# Side-chain changes in a minibinder against a fungal DSBA-like protein

The starting design is an 82-residue helical minibinder, and its target is a DSBA-like thioredoxin domain-containing protein from sordariomyceta.

Target sequence: MAIIEIQVISDIICAWCYIAKRNLDAAISLYQKTYPGGKEDTFLITWTPYYLDYNPHPFSVEKHTLIDVRLPDTTPQQRTALTERMNRLGRGVGIQFNWGGKIGPHTRDAHRLIHLAQIRWAESKLDKDGEMQNTLVEGLFEAYHVLAQDVSERSVLRSIALRAGIDAAQVDRWLDSDEGASVVDQQAKESKEMTNAGVPLFIIQKKHRIDSASDPVDLMRVFIQVRKMQSS

Starting design: GAERERRRQARRAVAFKAFLKFWENATQRELKEAFERVRAAKRATSSPELRDVYSFLMSLFLFFFFIFGIPFTDDDIREAKQ

Binder helix 1 lies along the target helix bearing Q78, A81, L82 and R85, while helix 2 reaches target W16 and D211. Helix 3 sets a run of hydrophobic side chains against target Y54, I67, L82, M86 and W99. The following loop meets target Y50 and G198, and helix 4 touches target R70.

All structures and outcomes here are computed predictions, with no assay behind them. Each trial changes the binder and is compared with the template, meaning the best design so far.

## Trial 1: L20W, I70K, F72Y

Together, L20W, I70K and F72Y seem to hurt predicted binding. On helix 1, W20 keeps target A81 but loses L82. In the loop, K70 adds a hydrogen bond to the target A197 backbone, and Y72 rests on target Y54 as phenylalanine does. Lost hydrophobic packing may outweigh the new bond.

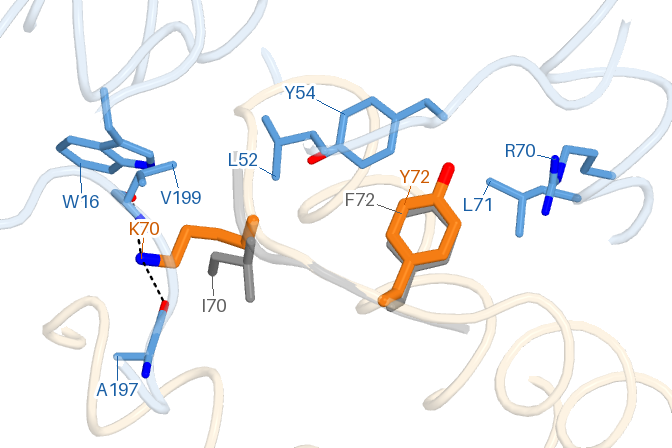
I70K and F72Y near target W16, Y54 and A197, with old side chains gray, new ones orange and target residues blue. These views use one predicted model apiece and draw its polar contacts as dashes; the description keeps to bonds found in a majority of the models.

## Trial 2: F16K, F66M, F68Y

As modelled, F16K, F66M and F68Y render the binder less sticky. K16 gives up target A81 and L82, and M66 no longer reaches target I103. Y68 leaves target W16 and hydrogen-bonds to the target backbone at L82 and T83. Thinner nonpolar contact is a plausible cause, though no single change can be blamed.

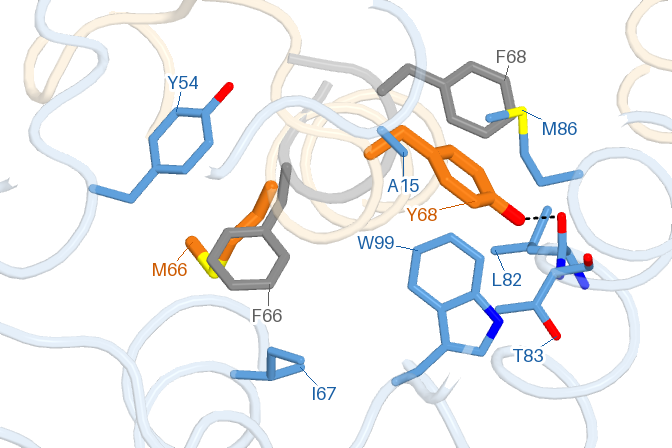
F68Y and F66M among target Y54, I67, L82, T83, M86 and W99.

## Trial 3: F16L, F68I, K81Q

Per the model, F16L, F68I and K81Q probably leave affinity unaltered, so the template stays. L16 retains only target Q78, while I68 covers target W16 and M86 as the ring does. On helix 4, Q81 trades contact with target P72 for a hydrogen bond to the target R70 backbone. Neither replaced ring appears indispensable.

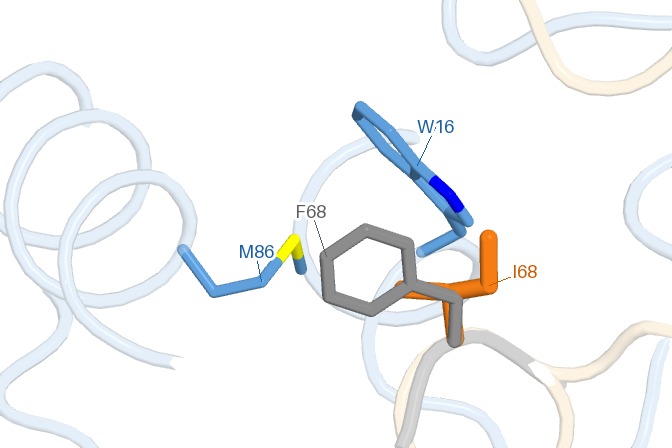
F68I beside target W16 and M86.

## Trial 4: E24D, I67D, D74Q

Predicted binding by the E24D, I67D, D74Q variant trails the template's. D24 gains a salt bridge with target R88, but Q74 forfeits the one with target R70. D67 loses target T83 and puts a carboxylate against target W99, where shedding water is probably costly.

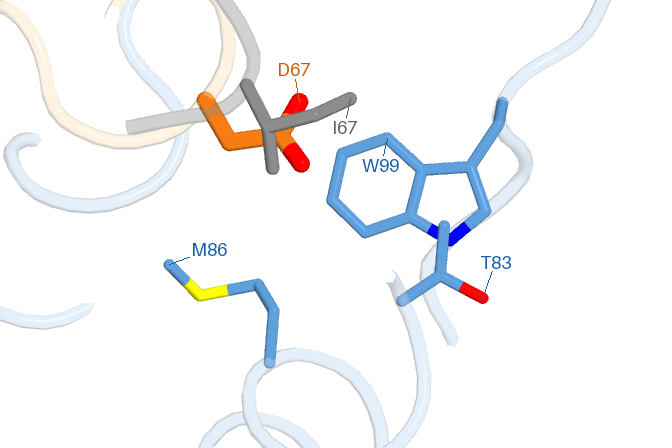
I67D beside target T83, M86 and W99.

## Trial 5: R12Y, Q28Y, F68M

It seems that R12Y, Q28Y and F68M are inconsequential for predicted binding, and they are not kept. Y12 finds no lasting partner. Y28 stays on target W16 but drops the hydrogen bond to target V199. M68 preserves contact with target W16 and M86 and adds a main-chain hydrogen bond to target A15, so gains and losses may cancel.

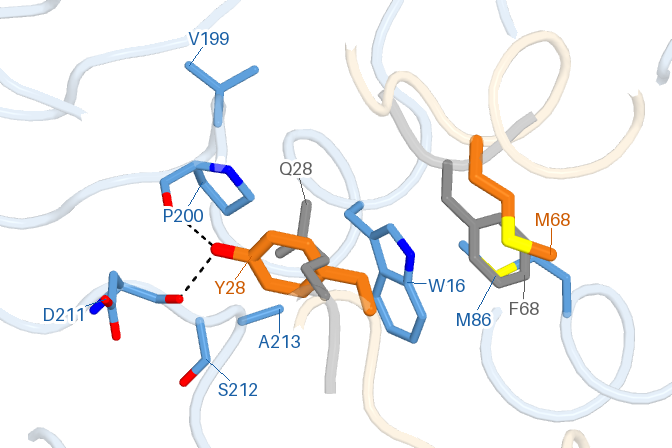
Q28Y and F68M near target W16, M86 and V199.

## Trial 6: Q28L, F63E, D74Y

For Q28L, F63E and D74Y, the computed call is far worse. Binder F63 nests among target I67, R79, L82 and T83, whereas glutamate touches only target L71, suggesting that a charge suits this pocket poorly. The hydrogen bond from Q28 to target V199 and the salt bridge from D74 to target R70 also disappear.

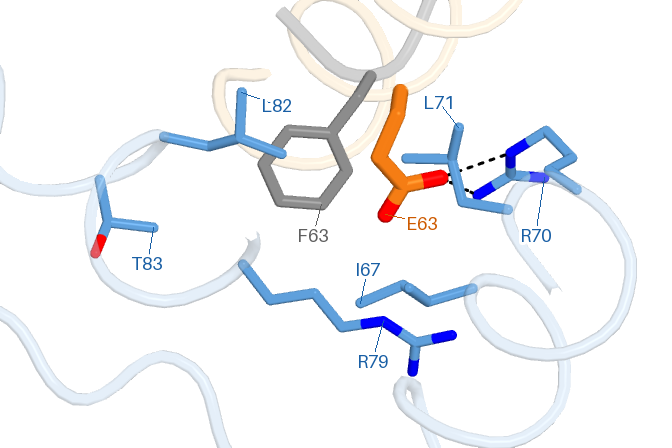
F63E with target I67, L71, R79, L82 and T83.

## Trial 7: R12H, F66I, P71F

The R12H, F66I and P71F changes seem to help predicted binding, and all three enter the template. H12 settles against target D73, which also gains a salt bridge from binder R8. I66 keeps target Y54, L66 and I67 and adds a backbone hydrogen bond with Y54, although binder I70 loses its own. F71 exchanges target L52 for A197. Any of these could contribute.

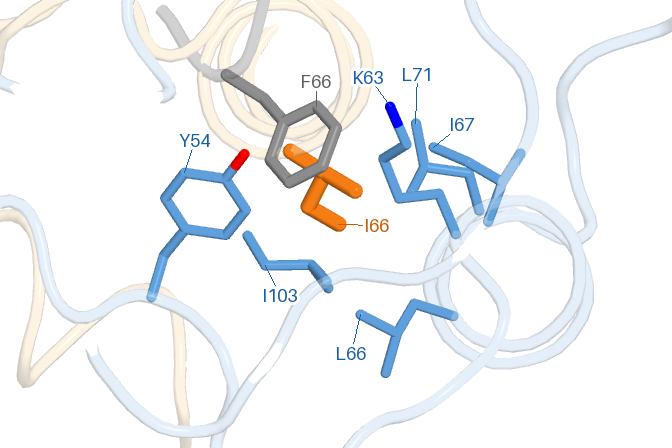
F66I among target Y54, L66, I67 and I103.

## Trial 8: F16E, Q28K, I66W

In the prediction, F16E, Q28K and I66W render the binder far less sticky. E16 hydrogen-bonds to target Q78 but abandons A81 and L82. K28 leaves target W16, A197 and V199 for the D211 backbone. W66 swaps target L66 for K63, and the whole binder shifts, perhaps partly to accommodate the bulky indole.

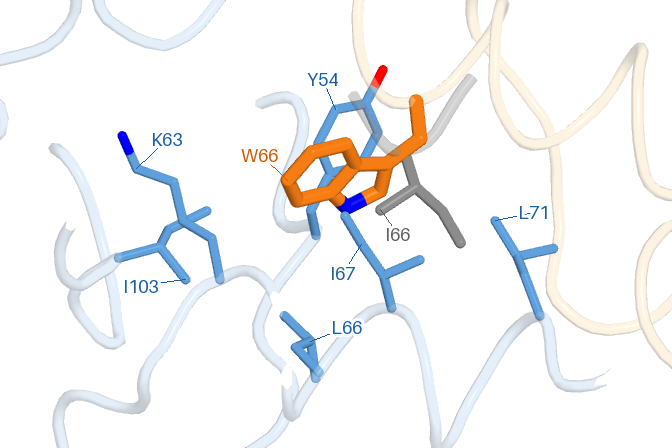
I66W near target Y54, K63, L66 and I67, with the old binder laid onto the new pose.

## Trial 9: W23Y, I66F, F71P

Per the model, W23Y, I66F and F71P probably lower affinity. In the template, W23 on helix 1 spans target W16, R85 and M86. Tyrosine keeps the hydrogen bonds but loses W16 and M86, possibly because its ring is smaller. The other two changes restore starting residues, and binder R8 and H12 let go of target D73, so the cause remains uncertain.

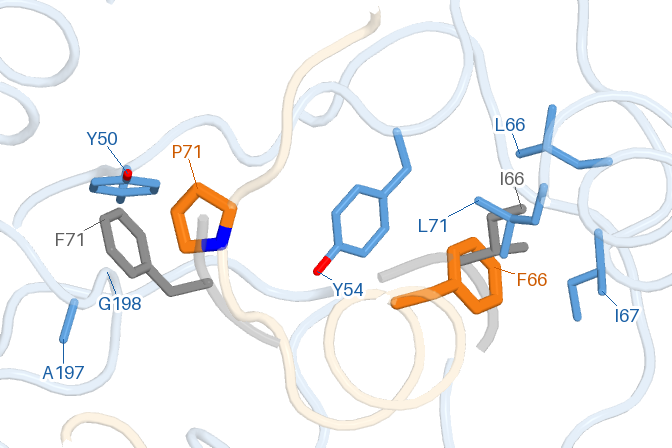
I66F and F71P with target Y50, Y54, L66, I67 and G198.

## Trial 10: K32H, S59F, I66D

Computed binding by the K32H, S59F, I66D variant falls far behind the template's. D66 forms a salt bridge with target R70 but leaves target L66 and I67, likely a poor trade on a hydrophobic patch. F59 only grazes target L71, which serine contacts more fully. H32 meets target A197, and the binder moves on the target.

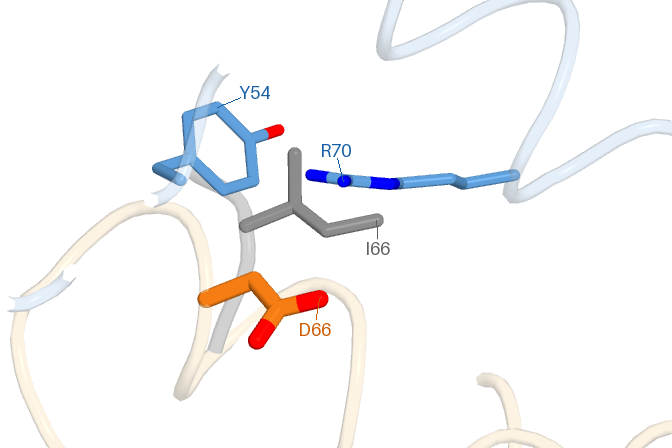
I66D beside target Y54 and R70, with the old binder laid onto the new pose.

## Trial 11: A26E, L31Y, S59I

It seems that A26E, L31Y and S59I are strongly unfavorable to predicted binding. On helix 2, L31 leans on target W16, while tyrosine hydrogen-bonds to target R85 instead. Binder E24 also loses its backbone bond to that arginine. E26 and I59 keep the old partners, target R85 and L71 respectively, so disruption around target W16 and R85 is one possible explanation.

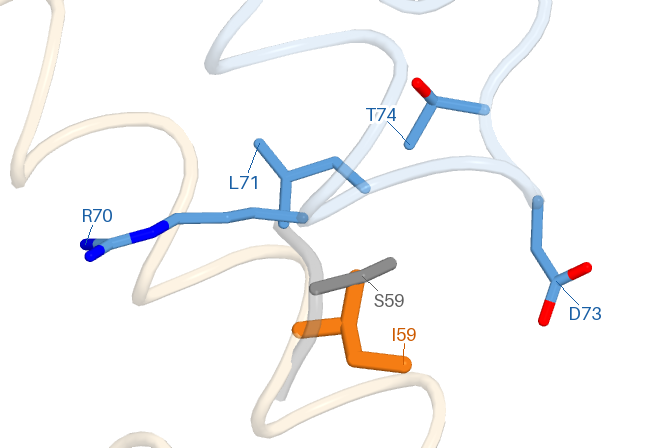
S59I near target R70, L71, D73 and T74.

## Trial 12: W23S, N25Q, I70L

For W23S, N25Q and I70L, the predicted call is far worse. Of the tryptophan's contacts, S23 retains only the backbone hydrogen bond to target R85. L70 merely brushes target W16, where isoleucine sits firmly, and position 25 stays peripheral. Uncovering target W16 and M86 probably contributes to the drop.

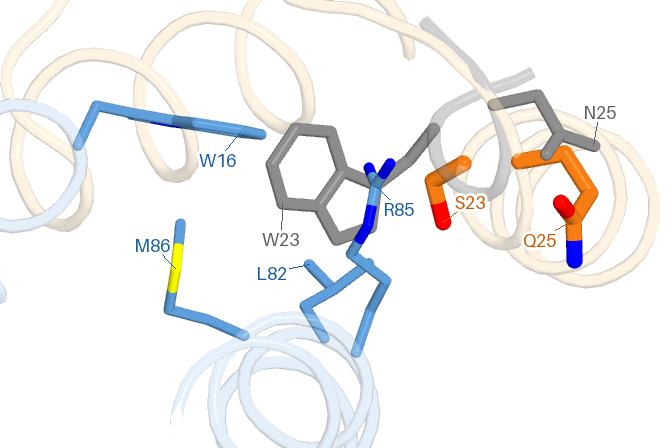
W23S and N25Q with target W16, L82, R85 and M86.

## Trial 13: R29M, L31V, F63M

The R29M, L31V and F63M changes seem to hurt modelled binding badly. M29 cannot form the salt bridge with target D211 and lies on target N196 and A197. The shorter V31 hardly reaches target W16. M63 loses target I67 and T83, suggesting that a flexible chain fills this pocket less well than a ring.

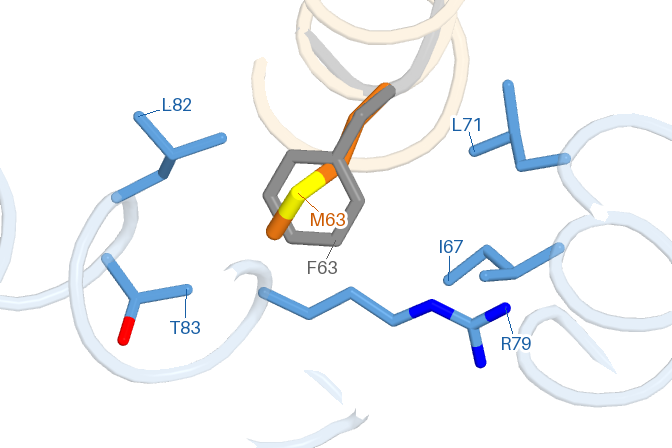
F63M among target I67, L71, R79, L82 and T83.

## Trial 14: K32R, F68Y, D74E

K32R, F68Y and D74E are expected to make the binder less sticky. Y68 again hydrogen-bonds to the target L82 backbone, here losing contact with target T83, and that bond may not repay burying a hydroxyl. E74 loses the salt bridge that D74 makes with target K192 in this template. R32 remains at the margin.

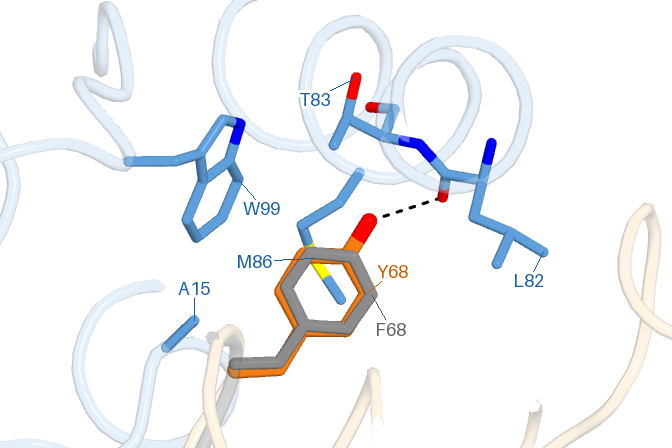
F68Y with target A15, L82, T83, M86 and W99.

## Trial 15: I66F, I67M, D74E

Per the model, I66F, I67M and D74E probably reduce affinity. F66 extends to target R70 and L71 but lacks isoleucine's backbone bond with target Y54. M67 loses target K63, and E74 again has no stable partner. The ring's wider reach apparently fails to offset these losses.

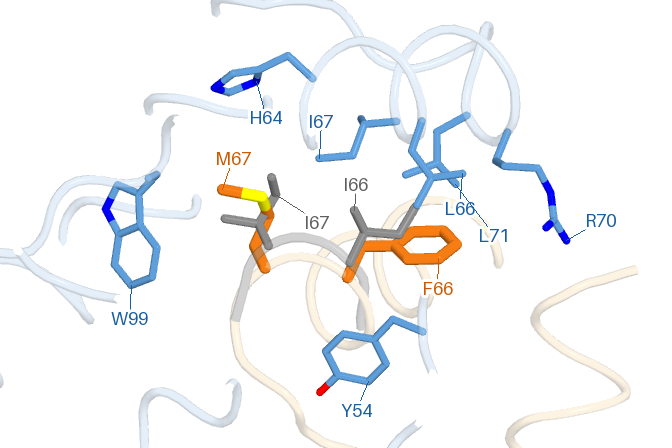
I66F and I67M near target Y54, L66, I67, R70, L71 and W99.

## Trial 16: F64V, F68A, F71P

Predicted binding by the F64V, F68A, F71P variant surpasses the template's, and all three changes are kept. V64 still touches target L82. A68 gives up target T83 and W99 but keeps M86, and it gains both packing and a main-chain hydrogen bond with target W16. P71 recovers its starting contacts. Smaller side chains may let the end of helix 3 seat more closely, though no change is tested alone.

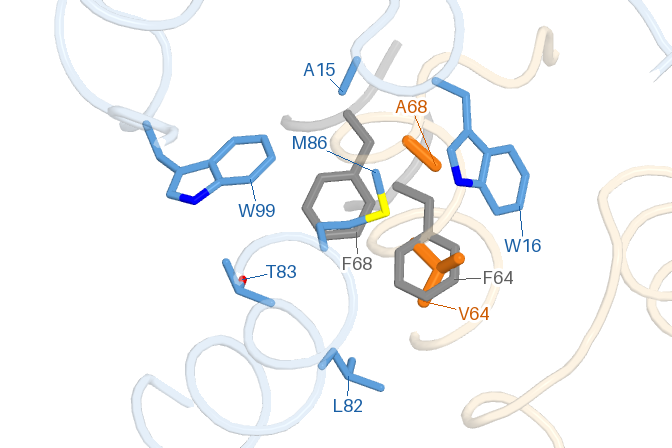
F68A and F64V with target A15, W16, L82 and M86.

## The resulting design

The trial 16 variant is the best overall and is predicted to bind far better than the start. It carries R12H, F64V, F66I and F68A, with proline back at 71.

Final sequence: GAERERRRQARHAVAFKAFLKFWENATQRELKEAFERVRAAKRATSSPELRDVYSFLMSLFLFVFIIAGIPFTDDDIREAKQ

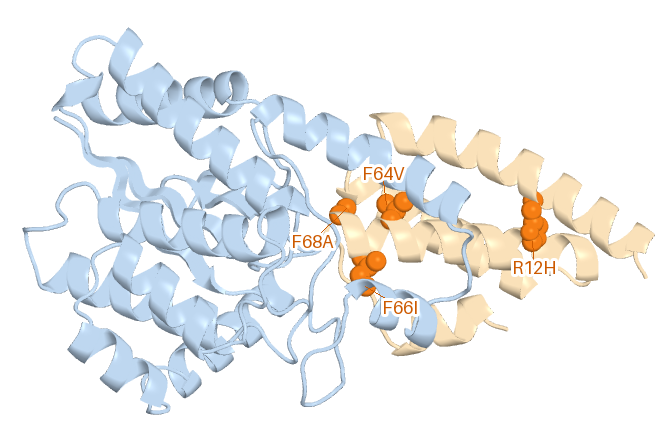
The final complex, with the target pale blue, the binder pale orange and side chains that differ from the start as orange spheres.

## What this target wants from a binder

Because the changes come in groups, preferences at single positions are inferences. The predictions favor a hydrophobic core with two aromatic anchors: binder W23 across target W16, R85 and M86, and binder F63 among target I67, R79 and L82. Aliphatic residues surround them, with binder L31 and I70 on target W16, binder I66 on target Y54, and binder I67 on target W99.

Bulk looks unnecessary at binder 64 and 68, where valine and alanine appear in the best design. At the rim, the predictions favor keeping Q28 for the target backbone, R29 for target D211, and D74 for a nearby positive charge on the target.

They disfavor designs with acidic residues at binder 63, 66 or 67, a smaller residue at 23, tryptophan at 66 or tyrosine at 68. A new polar bond seldom seems to compensate when hydrophobic packing is lost.